Client: The target is an EF-hand domain-containing protein from Planctomycetia: MTTLAAPTTWVESIGALRLPSRSDRRLRELMDRNNEGRLSPDEREELESLVELSESMSLVRAEALRLLGRSPQ

The starting binder is a nanobody: EVQLVESGGGLVQPGGSLRLSCAASGRTFSYYDMAWFRQAPGQEREFVAGINRSGTTTLYADSVRGRFTNSRDNSKNTLYLQMNSLRAEDTAVYYCAAGFDLVALALGETDLNDYWGQGTLVTVSS

In silico complex, binder last:
Amino acid sequence: MTTLAAPTTWVESIGALRLPSRSDRRLRELMDRNNEGRLSPDEREELESLVELSESMSLVRAEALRLLGRSPQ
Amino acid sequence: EVQLVESGGGLVQPGGSLRLSCAASGRTFSYYDMAWFRQAPGQEREFVAGINRSGTTTLYADSVRGRFTNSRDNSKNTLYLQMNSLRAEDTAVYYCAAGFDLVALALGETDLNDYWGQGTLVTVSS
């Protein structure tokens, strides 16, 4: 198995990634519309994209924190 | 918006087990990351366990790792916390929470607009 060395500061910056606050708010708006049955087809595509992005970022952040030996408090 | 209702709390002896459930209303439960928190009287609310949308990644507080198991059943819109080897310090009101960033939930970086249940009391006492 091959491993790659990376600077600790680079791994830390990955762990600090967040959705911009405007994107997070949009995701919440679209989910609220979905729960009220008011989601258009275009809004559903947008919602699915934001959900996928949020999940990908969260999983990459979780791995970065694991590599740094950090646990949730 | 999603409504969360916890159940399964109660009185249990040290060393015992208890299973908590969190039922979610609303659509597309599978789009939410979920977590359990707990709060003992006079203490800050603390993270217990988190699980991503698909159930493939779980995070645990060090104090519960190896004793608690977080899982979800997206077909039933339900989150579970299996608590084994319970101790007096596990006594608390347990809350489920839903959000869109598992790590933010786990680190307490949630804003006031994340979704929370009302809580269920777990008492561990002989």

What is the site like?

Consultant: It is mostly helical. One stretch of the target runs from Asp24 to Glu36 and another from Arg44 to Leu65, both mixing charged, polar and hydrophobic side chains, while Arg18, Pro72 and Gln73 lie in loops. Numbering is sequential along each chain, not by an antibody scheme. All structures and outcomes here come from computation, not experiment.

Client: Take Arg27→Lys in the binder's CDR1 with Phe100→Thr in CDR3. Does this design improve binding?

Consultant: The starting parent has no reliable pose, so neither old residue has contacts to describe. Predicted binding is neither better nor worse, and the placement remains uncertain.

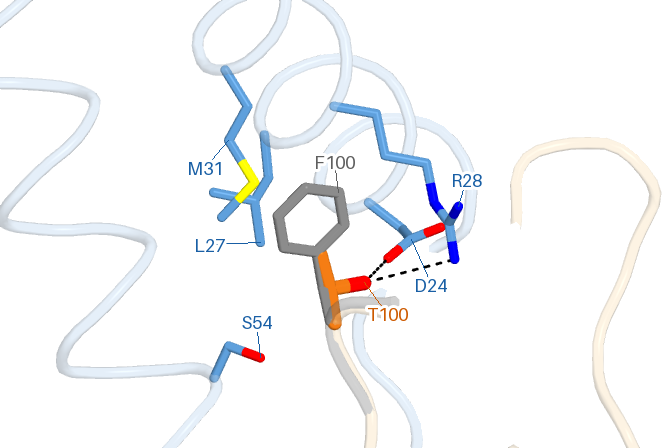
Phe100→Thr near target Asp24, Leu27, Arg28 and Ser54, with the old side chain gray, the new one orange and target residues blue. Here and below, any dashes link polar atoms that lie close in one sampled model; the description keeps to bonds found in a majority of the models.

Client: Now pair Phe100→Thr with Asn113→Asp, also in CDR3. Stronger or weaker?

Consultant: Neither; the prediction is about equal. There is still no dependable pose, and the parent stays.

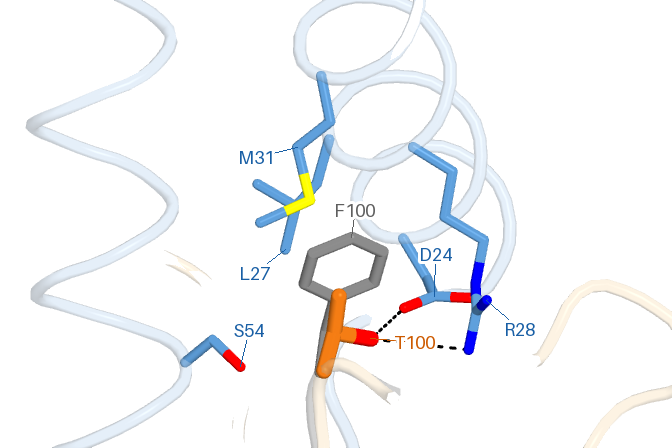
Phe100→Thr near target Asp24, Arg28 and Met31.

Client: With Arg53→Tyr in CDR2 and Phe100→Asp, does the binder hold on more tightly?

Consultant: Seemingly not; its predicted grip loosens. Without a trustworthy pose for either design, contacts cannot say why.

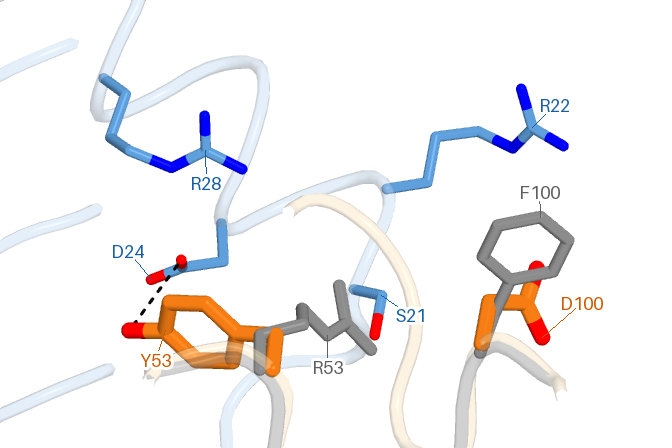
Arg53→Tyr and Phe100→Asp, with the old binder laid onto the new pose, near target Ser21, Arg22, Asp24 and Arg28.

Client: Is Thr28→Ala in CDR1 with Phe100→Tyr an improvement?

Consultant: No, computed binding is about the same, so the parent stays. Contacts do emerge: Ala28 makes a backbone hydrogen bond to target Asn35, while Tyr100 rests on target Arg28 and Met31 and makes a backbone bond to Ser54.

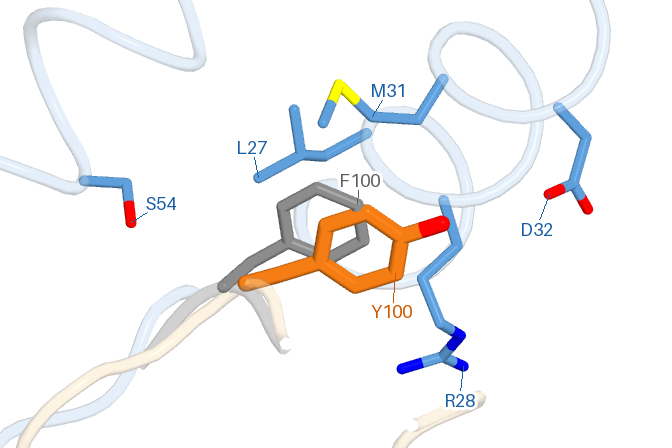
Phe100→Tyr near target Arg28, Met31 and Ser54.

Client: Which word fits Leu59→Ile in the binder's CDR2 with Val103→Glu in CDR3, stronger or weaker?

Consultant: Neither; predicted binding is roughly level. The pose is again unresolved, and both replacements are dropped.

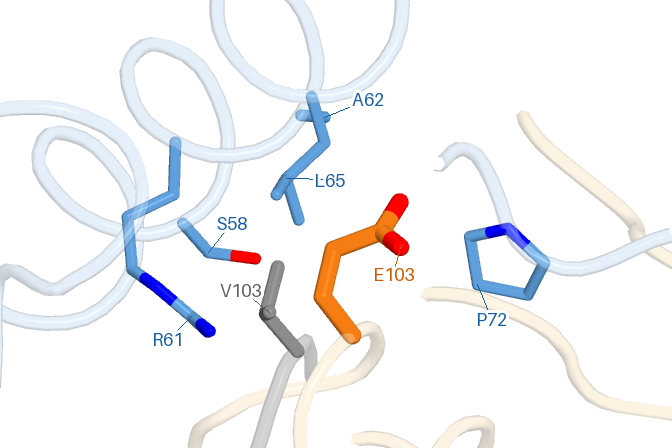
Val103→Glu near target Ser58, Arg61 and Ala62.

Client: Does Phe100→Thr with Val103→Thr give a tighter hold?

Consultant: Seemingly yes, in the model, and this becomes the parent. Thr100 hydrogen-bonds to target Asp24, leans on target Leu27 and makes a backbone bond to Ser54. Thr103 bonds to target Ser58 through both side chain and backbone, and sits against Arg61 and Ala62. Threonine is shaped like valine but carries a hydroxyl, which probably suits this partly polar helix face. Thr100 brought no gain with its earlier partners, so Thr103 may be the difference, though it never appears alone.

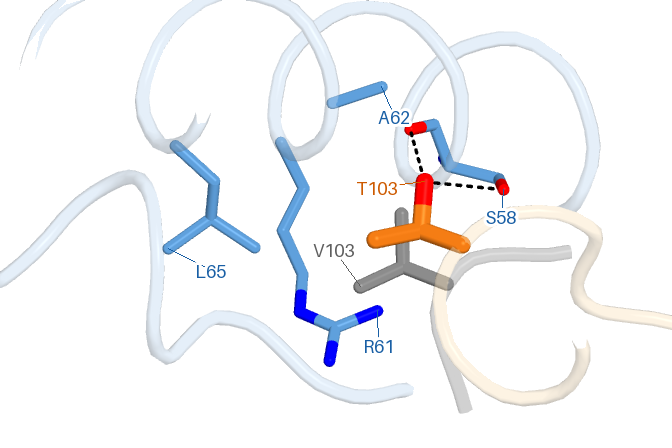
Val103→Thr near target Ser58, Arg61 and Ala62.

Client: Next are Leu102→Phe and Thr103→Val. Leu102 has a backbone bond to target Ser58, beside those of Thr103. Is this an improvement?

Consultant: No, a predicted regression, and the pose becomes unreliable. Losing the hydroxyl is a plausible cause, but the bulkier Phe102 could share the blame.

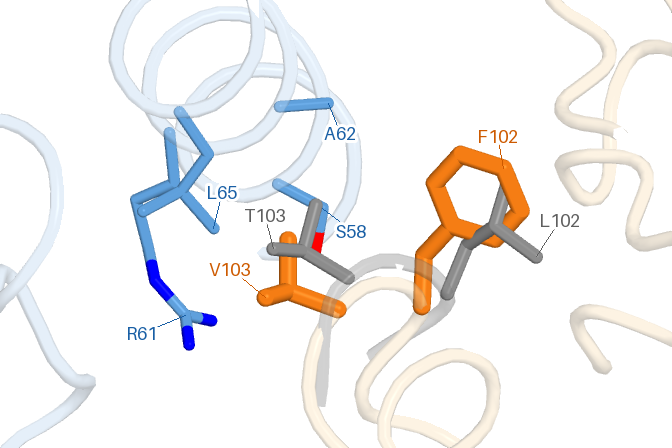
Thr103→Val and Leu102→Phe near target Ser58, Arg61 and Leu65.

Client: Consider Arg27→Leu with Arg53→His. Arg27 hydrogen-bonds to target Asn34 and Asn35. Arg53 touches target Val51, bonds to its backbone and forms a salt bridge with Glu55. Stronger or weaker?

Consultant: Much stronger by prediction, giving a new parent. His53 lies against target Val51 and Glu55 without the salt bridge, and the binder's Leu27 only grazes Asn35. CDR1 rearranges its contacts: Thr28 trades its bond to target Asn35 for one to Asn34 and loses some packing, while Tyr31 gains a bond to target Arg44 and Tyr32 one to Asn35. Shorter side chains may let the loops seat better, but neither replacement can be credited separately.

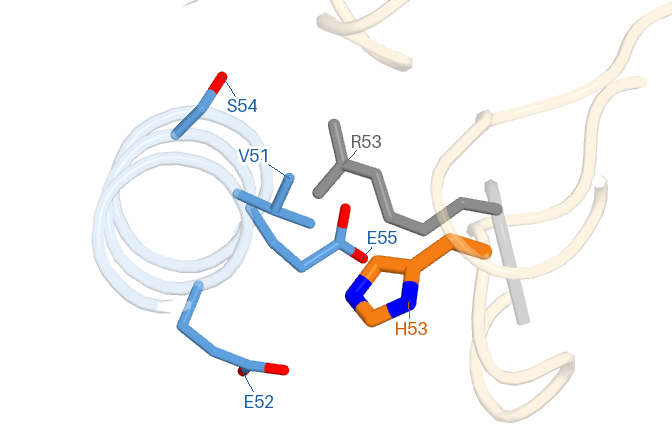
Arg53→His near target Val51 and Glu55.

Client: What about Leu27→Lys with Ala104→Leu? The old residues just brush target Asn35 and Arg61, respectively. Is the hold tighter?

Consultant: Seemingly not; the modelled grip loosens, and the parent stays. Lys27 makes backbone bonds to target Asn34 and Asn35, and Leu104 meets target Arg18 and Arg61. However, Thr28 loses its bond to Asn34, and the binder's Asn52 and Thr57 lose packing against target Glu55 and Leu59. Those losses may outweigh the local gains.

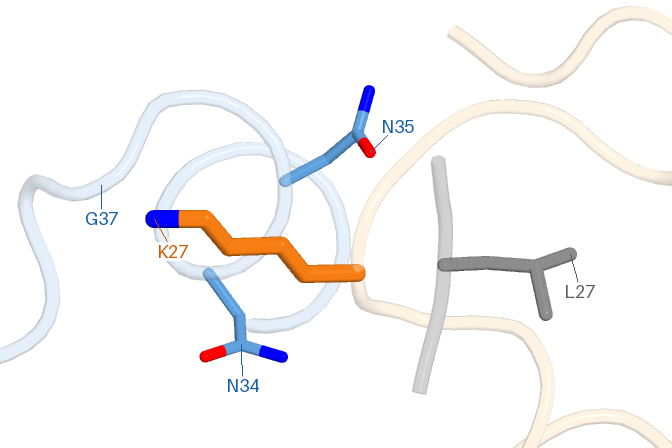
Leu27→Lys near target Asn34 and Asn35.

Client: Take Tyr31→Leu with Glu109→Ile. Tyr31 nestles among target Met31, Leu47, Glu48 and Val51 and hydrogen-bonds to Arg44 and Glu48. Glu109, in CDR3, forms salt bridges with target Arg18 and Arg61. Does binding improve?

Consultant: No, the prediction is a large regression, with no dependable pose. Leucine lacks tyrosine's ring and hydroxyl, and isoleucine cannot pair with arginine. Either loss could be responsible.

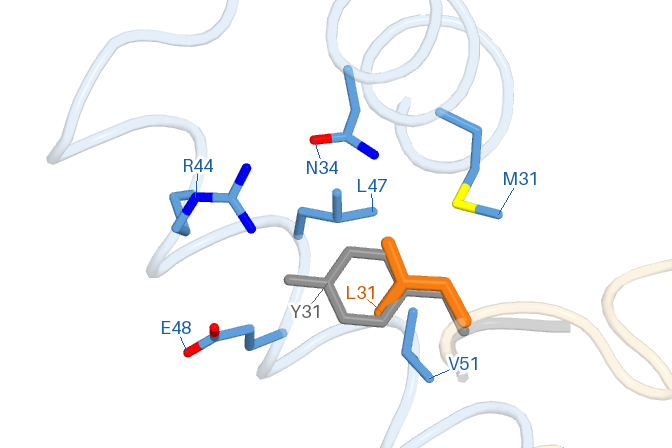
Tyr31→Leu near target Met31, Arg44, Leu47, Glu48 and Val51.

Client: Now Ala104→Leu, Leu105→Phe and Asn113→Asp. Ala104 skims target Arg61, Leu105 has no lasting contact, and Asn113 rests on target Arg28. Stronger or weaker?

Consultant: Stronger, as computed, and all three carry forward. Leu104 packs against target Arg18 and Arg61, Phe105 has no lasting contact either, and Asp113 stays on Arg28, to which Thr100 gains a bond. An acid beside that arginine plausibly helps. Still, Leu104 and Asp113 each appeared earlier in a design that gained nothing, so the credit belongs to the combination.

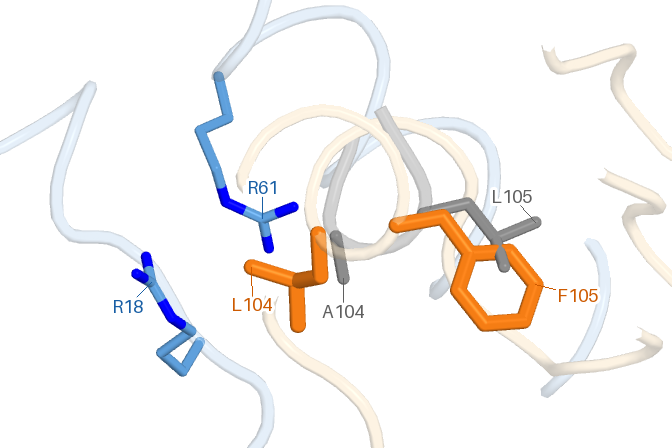
Ala104→Leu and Leu105→Phe near target Arg18 and Arg61.

Client: Try Asp101→Asn with Tyr115→Met, both in CDR3. Asp101 hydrogen-bonds to target Ser58 and forms a salt bridge with Arg61, and Tyr115 bonds to target Asp32. Does it hold more tightly?

Consultant: Seemingly not; its predicted grip loosens sharply. Asn101 bonds to Ser58 and Arg61 but has no charge for the salt bridge, and Met115 makes no sustained contact. Thr100 and Thr103 also lose bonds to target Arg28 and Ser58, respectively. The missing charge and hydroxyl may both matter.

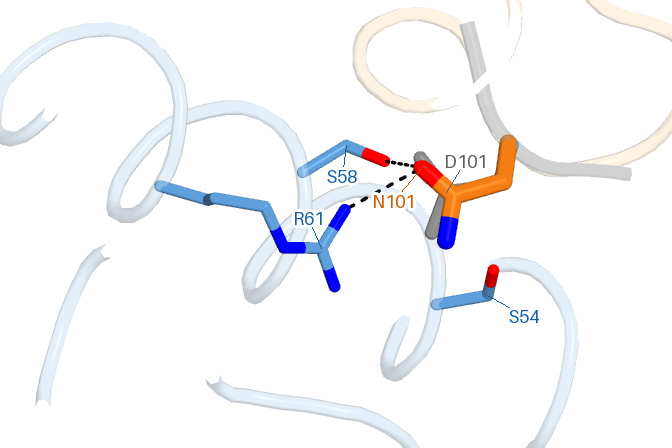
Asp101→Asn near target Ser58 and Arg61.

Client: Is Gly26→Lys with Glu109→Ser an improvement? Gly26, in CDR1, hardly reaches target Asn35, and Glu109 now pairs with target Arg18.

Consultant: No, a large regression in predicted binding. Lys26 remains at the fringe, and Ser109 has no stable contact. The lost salt bridge is the likely reason, consistent with the Ile109 design, though replacing a flexible glycine could also strain CDR1.

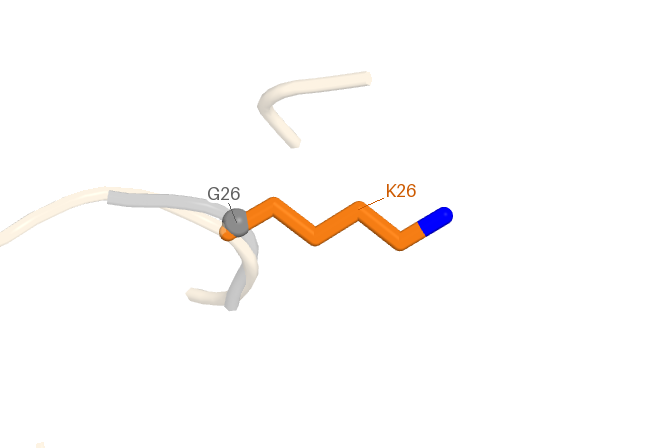
Gly26→Lys, with no target residue near enough to draw.

Client: Then Thr103→Gly with Asp111→Pro. Thr103 engages target Ser58, Arg61 and Ala62, while Asp111 lies on target Arg28, close to the like charge of Asp24. Stronger or weaker?

Consultant: Far weaker in the prediction, with no reliable placement. Glycine gives up threonine's hydroxyl and packing, and proline may distort CDR3. Any relief of charge repulsion seems too small to compensate.

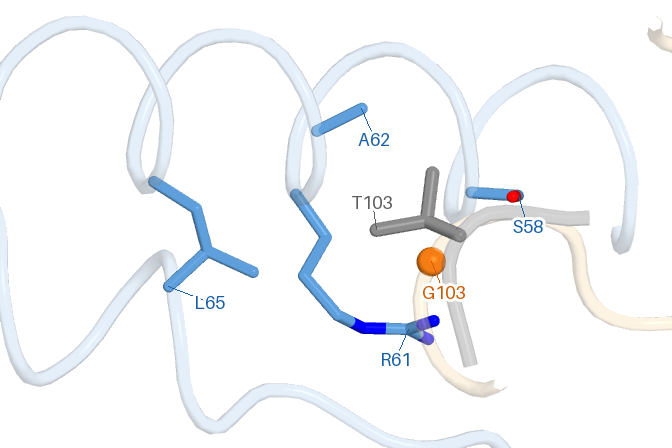
Thr103→Gly near target Ser58, Arg61 and Ala62.

Client: Consider Tyr32→Trp, Asp101→Asn and Thr103→Val. Tyr32 touches target Met31 and bonds to Asn35, and the other two engage target Ser58 and Arg61. Is the hold tighter?

Consultant: Seemingly not; the computed grip is far looser and the pose uncertain. Two hydroxyls and a charge disappear together. No single cause is isolated, but the result fits the earlier designs that gave up Asp101 or Thr103.

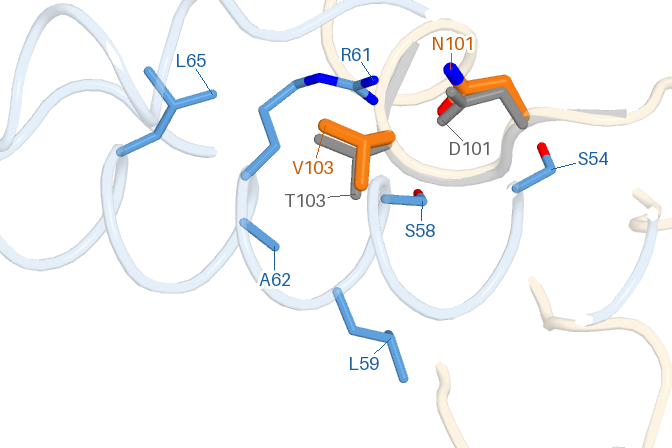
Thr103→Val and Asp101→Asn, with the variant laid onto the earlier design's pose, near target Ser58, Arg61 and Ala62.

Client: What of Leu27→Lys with Asp33→Ser, both in CDR1? The binder's Leu27 grazes target Asn35, and Asp33 sits near the like-charged target Glu55. Does binding improve?

Consultant: Yes, a predicted improvement, and both are kept. Lys27 makes backbone bonds to target Asn34 and Asn35, and Thr28 gains bonds to Asn35 and the backbone of target Met31. Ser33 has no persistent contact, so it may help simply by removing repulsion. Lys27 made the same bonds in a design predicted to be weaker, so those alone do not explain the gain.

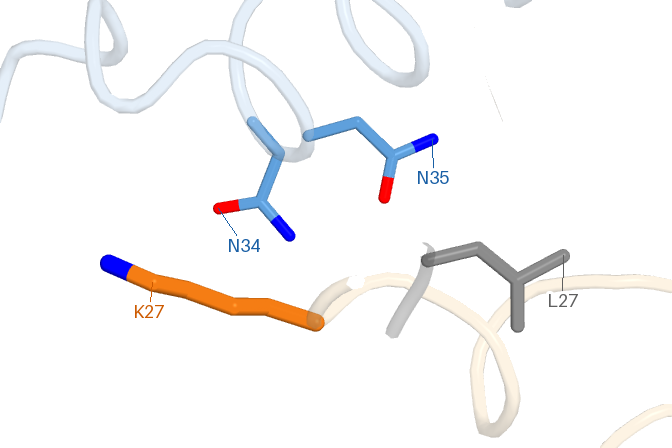
Leu27→Lys near target Asn34 and Asn35.

Client: Which design is best overall?

Consultant: That last one, with a confidently modelled interface and predicted binding far better than at the start. It carries Arg27→Lys, Asp33→Ser, Arg53→His, Phe100→Thr, Val103→Thr, Ala104→Leu, Leu105→Phe and Asn113→Asp.

Its sequence is: EVQLVESGGGLVQPGGSLRLSCAASGKTFSYYSMAWFRQAPGQEREFVAGINHSGTTTLYADSVRGRFTNSRDNSKNTLYLQMNSLRAEDTAVYYCAAGTDLTLFALGETDLDDYWGQGTLVTVSS

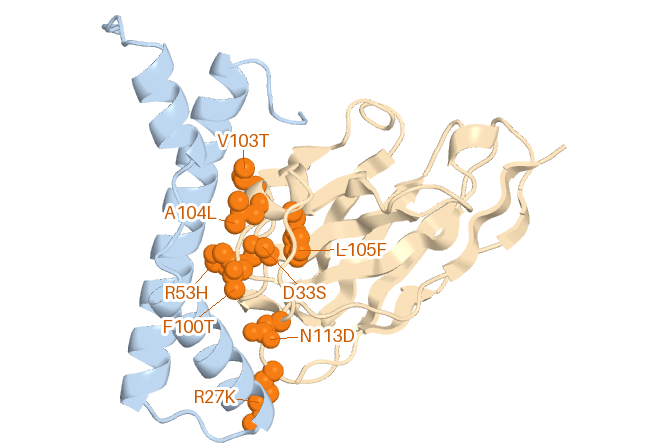
The whole final complex, with the target pale blue, the binder pale orange and side chains that differ from the start as orange spheres.

Client: So what does this target want from a binder?

Consultant: In CDR3, the predictions favor small hydroxyl side chains: Thr100 for target Asp24 and Arg28, and Thr103 for target Ser58. They also favor acids facing the target's arginines, with Asp101 at Arg61, Glu109 at Arg18, and Asp113 and Asp114 by Arg28. Leu104 adds packing, and Tyr115 bonds to target Asp32.

In CDR1, Tyr31 offers a ring to target Leu47 and Val51 and a hydroxyl to Arg44 and Glu48, while Lys27, Thr28 and Tyr32 engage the patch of target Met31, Asn34 and Asn35. Near target Glu55, the predictions prefer His53 and a neutral residue at binder position 33.

Since replacements always came in groups, each preference is an inference. The predictions argue against neutralizing Asp101 or Glu109, stripping the hydroxyl from Thr103, or giving up the tyrosines at 31, 32 and 115.